The target was the putative pre-16S rRNA nuclease of Bacteroides fragilis: MSRIVAIDYGRKRTGIAVSDTMQIIANGLTTVPTHELLDFITNYVKQESVERIIIGLPKQMNNEVSENMKNIEPFVRSLKKRLPDMPVEYVDERFTSVLAHRTMLEAGLKKKDRQNKALVDEISATIILQSYLETKRL

The starting binder was a nanobody: QVQLQESGGGLVQAGGSLRLSCAASGTTLGLNNSGWYRQAPGKEREFVATINSVGVEVYADSVKGRFTISRDNAKNTVYLQMNSLKPEDTAVYYCAVTVPRSRGTQYWGQGTQVTVSS

Modelled complex:
């Protein structure tokens, strides 16, 4: 088996998480400016064995396509051109921001640190990936 | 600097229990993946259990139902409760922490010996 990469795509910042090579557990990798995302992912896949990329699908409570989805589709088209043999899959990301903030609170972070948007994005990507890994293990 | 200190290993009869502890400094365990690996003589190091930043616990099939991982954020410590121990569980047990903000850098403790006799 090889790694799975999860992307929590944002308009300005994108959180990234990766699994271990055995696909057991998710961990955050980094947060990058979104305009650097394509190059970052392309370079990461050249250096690490990656089986699949998953991207959080930003559904709203009423299942309407969010404005952010309009930005995700062009990115995915560019990604598939750069990595034509790499599977890319959308996954549901509802409530990941709430869970990320709860994680930071339970870890004992102070309010200033809990407002760190890059950390929130990174933890959100971890939540997306861990949920995916648990479903896949069934 | 991330430092990990294991304790709680020892000699125990089959069917017995041990609790391993891993105290961390230089990082906040509640934001990281932390867990346990083990290495028996002549074998590769193998995964035992881990708990990630969002509290998800994952176990190797060989220990499911017998081992429990937990984390105490106030003490910055991760535990492995090992019940119903078997001779096959004999190994050096290592604490490991994966730190996201360091590009997934993994830190290891020195290990603690667990020996399960018949």
């Amino acid at each position: 088996m090889s790694r799975i990469v999860a992307i929590d795509y944002g308009r300005k910042r994108t959180g990234i998480a990766v699994s271990d090579t055995m696909q057991i557990i998710a961990n955050g990798l980094t947060t990058v400016p979104t305009h650097e995302l394509l190059d970052f992912i392309t370079n990461y896949v050249k250096q690490e064995s990656v089986e699949r990329i998953i991207i959080g699908l930003p559904k709203q409570m009423n299942n309407e396509v969010s404005e952010n989805m309009k930005n995700i589709e062009p990115f995915v088209r560019s990604l598939k051109k750069r990595l034509p043999d790499m599977p890319v899959e959308y996954v549901d990301e509802r409530f990941t921001s709430v869970l990320a903030h709860r994680t930071m609170l339970e870890a004992g972070l102070k309010k200033k640190d809990r407002q760190n948007k890059a950390l929130v994005d990174e933890i959100s990507a971890t939540i997306i990936l861990q949920s995916y890994l648990e479903t896949k293990r069934l | 600097q991330v430092q990990l200190q294991e304790s709680g290993g020892g000699l125990v009869q089959a069917g017995g229990s041990l609790r391993l502890s891993c105290a961390a400094s230089g990082t906040t365990l509640g934001l990281n993946n932390s867990g346990w690996y083990r290495q028996a003589p002549g074998k590769e190091r193998e995964f035992v259990a881990t708990i990630n930043s969002v509290g998800v616990e994952v176990y190797a099939d060989s220990v499911k139902g017998r081992f429990t991982i937990s984390r105490d954020n106030a003490k910055n410590t991760v535990y492995l409760q090992m019940n119903s121990l078997k001779p096959e569980d004999t190994a050096v047990y290592y604490c490991a922490v994966t730190v996201p903000r360091s590009r997934g850098t993994q830190y290891w403790g020195q290990g603690t010996q667990v020996t399960v006799s018949s």

The site combined a loop bearing target Ile24 and Ile25, a strand running from Ala26 to Val32, and a largely helical surface including Ala107, Leu119, Glu122 and Gln130. Numbering is sequential along each chain and follows no antibody scheme. All structures and outcomes were computed, and none was confirmed by experiment.

The first step, N52I, changed a CDR2 asparagine that lay against target Ile25 and hydrogen-bonded to Gln130. The variant was a poorer predicted binder, so the starting design remained the incumbent, the best design so far. No reliable binding pose emerged. Isoleucine has a similar size but no polar group, which suggested that the hydrogen bond mattered.

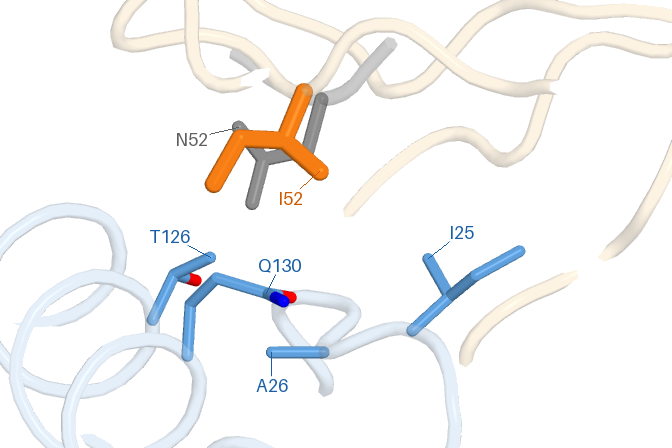
N52I is shown near target Ile25 and Gln130, with the old side chain gray, the new one orange and target residues blue. In every panel, a dashed line is a polar contact in that particular model; a bond that most other predictions lack is treated as absent in the text.

In T50L+N52D+G104S, the same asparagine changed along with binder Thr50, which rested on target Ile25, and binder Gly104, which grazed target Leu29. This too was a poorer predicted binder. It could not be placed with confidence. Aspartate lacks the hydrogen-bond donor of asparagine, but any of the three mutations could have been responsible.

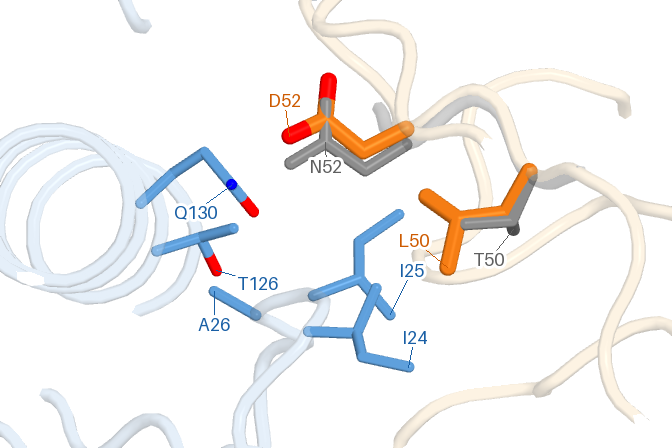
N52D and T50L are laid onto the incumbent's pose near target Ile24, Ile25 and Gln130.

R101L replaced a CDR3 arginine that formed a salt bridge with target Glu122. The result was a far better predicted binder and became the incumbent. Leu101 packed against target Ala118, Leu119 and Glu122, and its backbone hydrogen-bonded to that glutamate. Elsewhere, binder Asn33 gained a hydrogen bond to target Asn27, binder Pro100 moved from target Gly28 to Leu119, and binder Arg103 paired backbone to backbone with target Leu29. Covering nonpolar surface, with the loop settling around it, was apparently worth more than the charge pair.

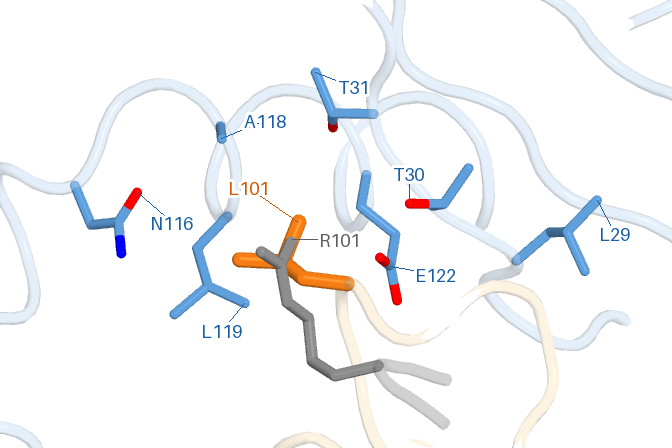
R101L is shown with target Ala118, Leu119 and Glu122.

Next, P100S removed the proline now resting on target Leu119. Predicted binding was far poorer. Ser100 touched target Gly28 and hydrogen-bonded to Glu122, but binder Asn33 lost its bond to target Asn27, and binder Leu101 and Arg103 lost their packing on target Ala118 and Thr30, respectively. In this background, the rigid proline may have helped position its neighbors.

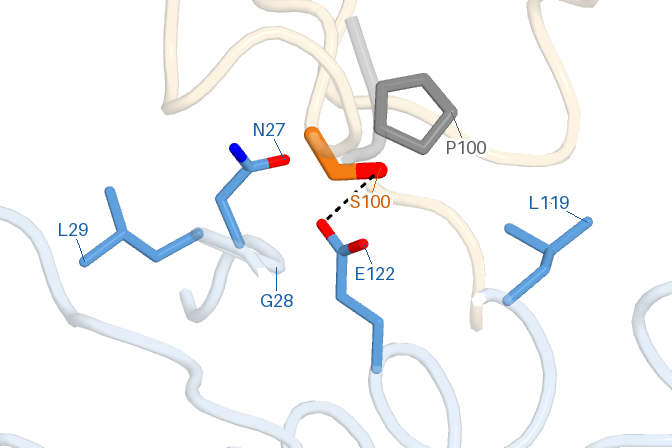
P100S is shown with target Gly28, Leu119 and Glu122.

I51L+N52E+R103K altered three binder residues. Ile51 only brushed target Ile25; Asn52 packed there while bonding to target Gln130 and the Ala26 backbone; and Arg103 contacted target Leu29, Thr30 and Phe40. The combination was a much poorer predicted binder. With no dependable pose, the cause was unclear, although Asn52 had again been replaced.

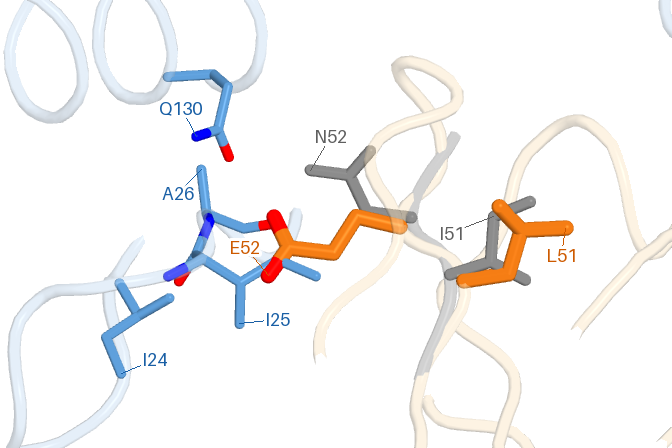
N52E and I51L are laid onto the incumbent's pose near target Ile25, Ala26 and Gln130.

The following step was L31I+V58A+P100S. Binder Leu31 in CDR1 had touched target Met104, Ala107, Leu109 and Leu119, while binder Val58 lay on target Ile24 and Ile25, and binder Pro100 on target Leu119. A better predicted binder resulted, and all three mutations joined R101L in the incumbent. Ile31 exchanged target Ala107 for Ile123, Ala58 kept both its neighbors, and Ser100 hydrogen-bonded to target Glu122. Since P100S alone had been harmful, its partners presumably offset or altered its effect, though neither was tested separately.

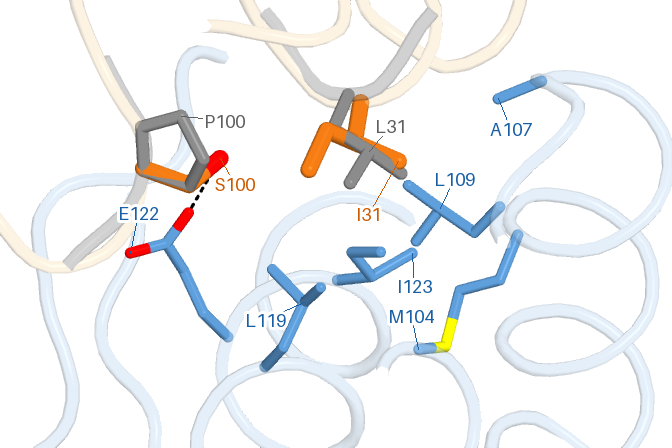
L31I and P100S are shown with target Leu109, Leu119, Glu122 and Ile123.

G104I put a branched side chain on the CDR3 glycine that skimmed target Leu29. It made a far poorer predicted binder. Ile104 packed on that leucine and binder Ser100 gained contacts with the target strand, but binder Leu101 lost its hold on target Thr31 and Glu122. The added bulk seemed to pull the loop out of a more valuable arrangement.

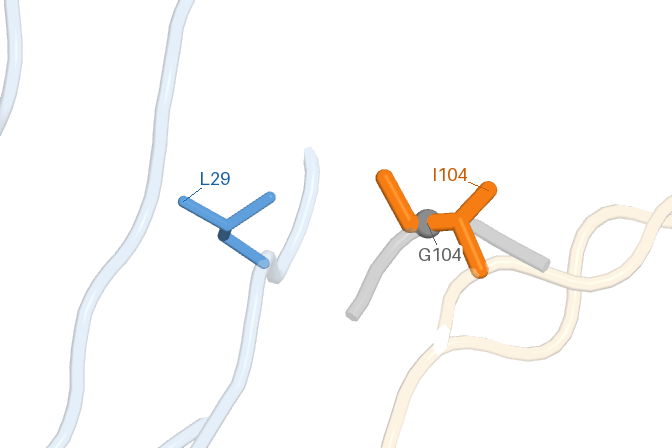
G104I is shown beside target Leu29.

Before S53R+L101F+R103K, binder Ser53 scarcely reached target Thr103 and Thr126, binder Leu101 sat among target Thr30, Thr31, Ala118, Leu119 and Glu122, and binder Arg103 held the strand. The variant proved a much poorer predicted binder. Arg53 formed a salt bridge with target Glu122, but Phe101 retained only target Ala118 and Leu119, and Lys103 made no lasting contact. The ring may have fitted badly between strand and helix; in any case, the new charge pair did not rescue the design.

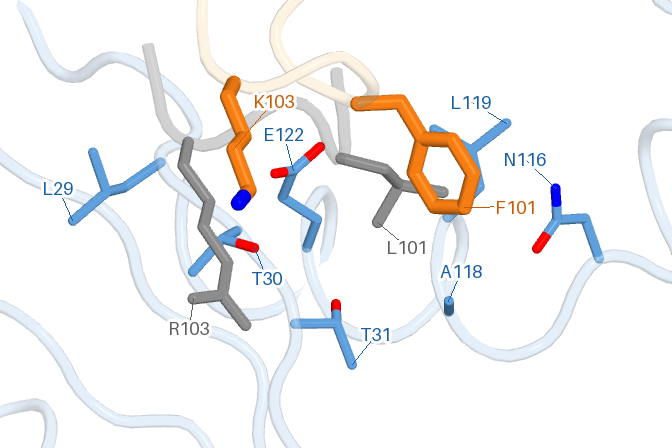
L101F and R103K are shown with target Leu29, Thr30, Leu119 and Glu122.

I31D introduced a charge where the binder's isoleucine met target Met104, Leu109, Leu119 and Ile123. The predicted binder was far poorer than the incumbent. Asp31 found a salt bridge with target Lys112 but kept only Leu119 from that cluster. Binder Thr28 also left target Ala107 and Leu109, and framework Asn73 lost its bond to the target Glu106 backbone. A carboxylate is costly to strip of water and probably suited this greasy patch poorly.

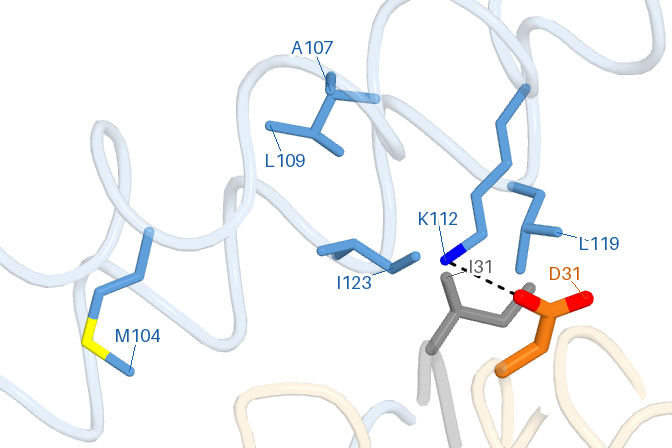
I31D is shown with target Met104, Leu109, Lys112 and Leu119.

V54P+V56L+R103Y changed two binder valines that touched target Gln130, the second also reaching Ile25, and the arginine paired with target Leu29. This gave a poorer predicted binder. Pro54 lay on target Thr126 and Ile127 instead, while Leu56 and Tyr103 preserved their predecessors' contacts. Proline might have strained CDR2, but the contacts offered no clear explanation.

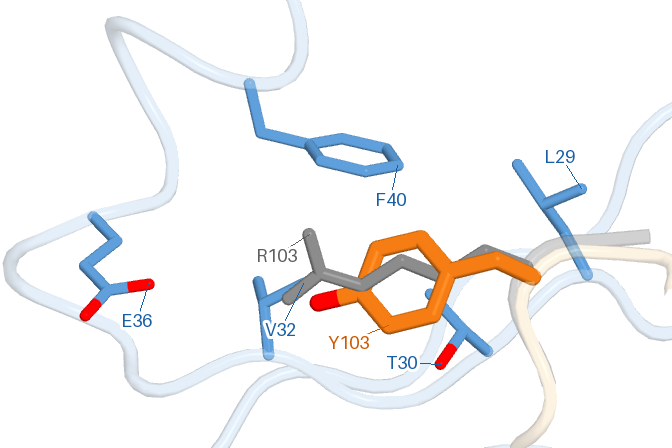
R103Y is shown with target Leu29, Thr30 and Phe40.

I31L+I51L+L101Y reversed the earlier mutation at the hydrophobic cluster, changed the isoleucine at the edge of target Ile25, and replaced the leucine spanning strand and helix. A far poorer predicted binder emerged. Leu31 touched only target Ala107 and Leu109. Tyr101 kept the backbone bond to target Glu122 but packed only on Ala118. As with phenylalanine, the ring may have been too large, though neither aromatic was tried alone.

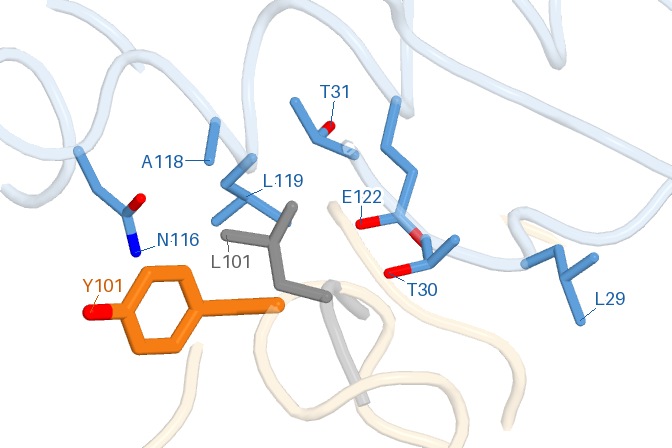
L101Y is shown with target Thr30, Thr31, Ala118 and Glu122.

In T28I+S100A+L101I, that leucine changed together with binder Thr28, which lay on target Ala107 and Leu109, and binder Ser100, which bonded to target Glu122. Predicted binding was again much poorer. Ile28 kept the same partners, but Ala100 could not supply the serine's hydroxyl, and Ile101 lost target Thr30, Thr31 and Leu119. The missing bond and altered branching plausibly outweighed a new salt bridge from binder Arg103 to target Glu36.

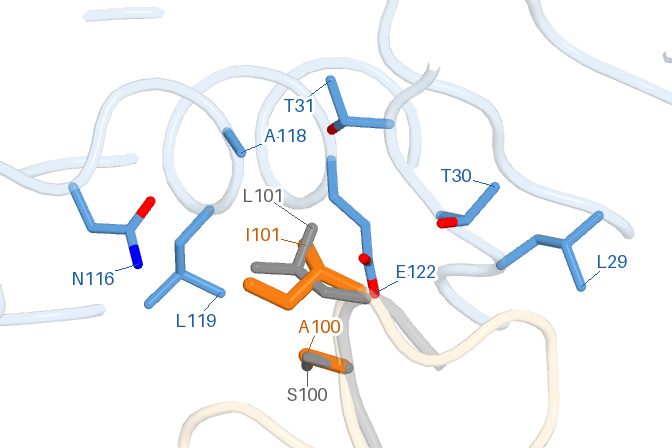
L101I and S100A are shown with target Thr31, Ala118, Leu119 and Glu122.

T28L+N52M+R103E affected all three CDRs, at residues touching target Ala107, Gln130 and Leu29, respectively, among others. It yielded a far poorer predicted binder. No trustworthy pose was found. Loss of the binder's Asn52 amide was one plausible cause, and a negative charge near target Glu36 was another.

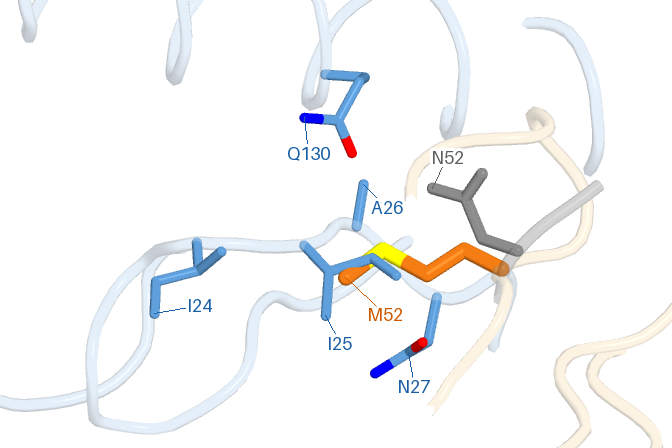
N52M is laid onto the incumbent's pose near target Ile25, Ala26 and Gln130.

N52L changed only the asparagine that rested on target Ile25 and linked Ala26 to Gln130. This variant was a far poorer predicted binder. It also lacked a well-defined pose. Because leucine roughly mimics the shape of asparagine, the result pointed to the amide's hydrogen bonds as the important feature.

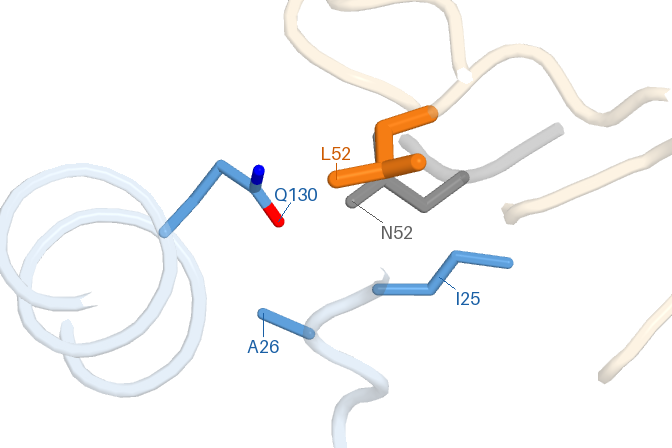
N52L is shown with target Ile25, Ala26 and Gln130.

V54L lengthened a CDR2 side chain that packed only against target Gln130. The variant was a better predicted binder and became the incumbent. Leu54 kept that contact and added target Thr126 and Ile127, although binder Ile31 lost touch with target Met104. Proline had reached the same two residues but given up Gln130, so leucine probably helped by covering the helix more fully without constraining the backbone.

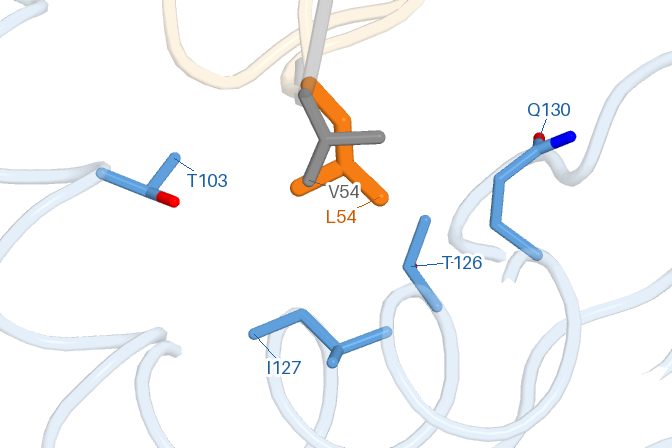
V54L is shown with target Thr126, Ile127 and Gln130.

The best design overall, a far better predicted binder than the start, carried L31I+V54L+V58A+P100S+R101L: QVQLQESGGGLVQAGGSLRLSCAASGTTLGINNSGWYRQAPGKEREFVATINSLGVEAYADSVKGRFTISRDNAKNTVYLQMNSLKPEDTAVYYCAVTVSLSRGTQYWGQGTQVTVSS

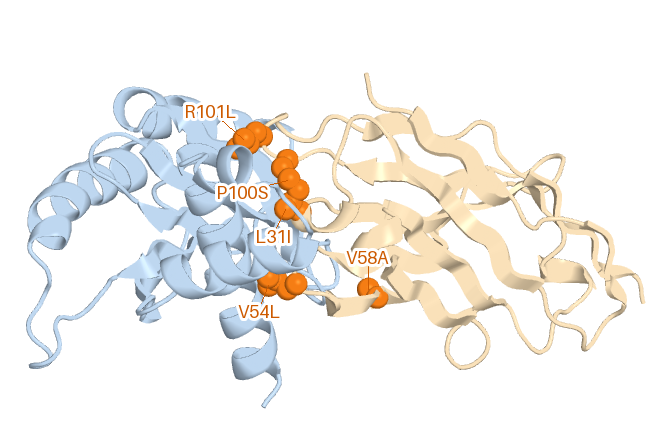
The final complex is shown with the target pale blue, the binder pale orange and the side chains that differ from the start as orange spheres.

Against this target, the predictions favored well-fitted aliphatic side chains around a few hydrogen bonds. The clearest cases were binder Leu101, between the target strand and the helix bearing Leu119 and Glu122, and binder Leu54, across target Thr126, Ile127 and Gln130. Binder position 31 was best kept hydrophobic, facing target Leu109 and Leu119. The main polar anchor appeared to be binder Asn52, bonded to target Ala26 and Gln130, since every variant lacking it lost a reliable pose. The best design also kept hydrogen bonds from binder Asn33, Ser100 and the Arg103 backbone to target Asn27, Glu122 and Leu29, respectively, although the serine succeeded only alongside other mutations.

The predictions disfavored aspartate at binder position 31, arginine at 101 and a bulky replacement for Gly104. Aromatic residues or isoleucine at 101 also looked unfavorable, on the weaker evidence of combined mutations. Wherever a salt bridge came with the loss of nonpolar packing, the design that kept the packing was the better predicted binder.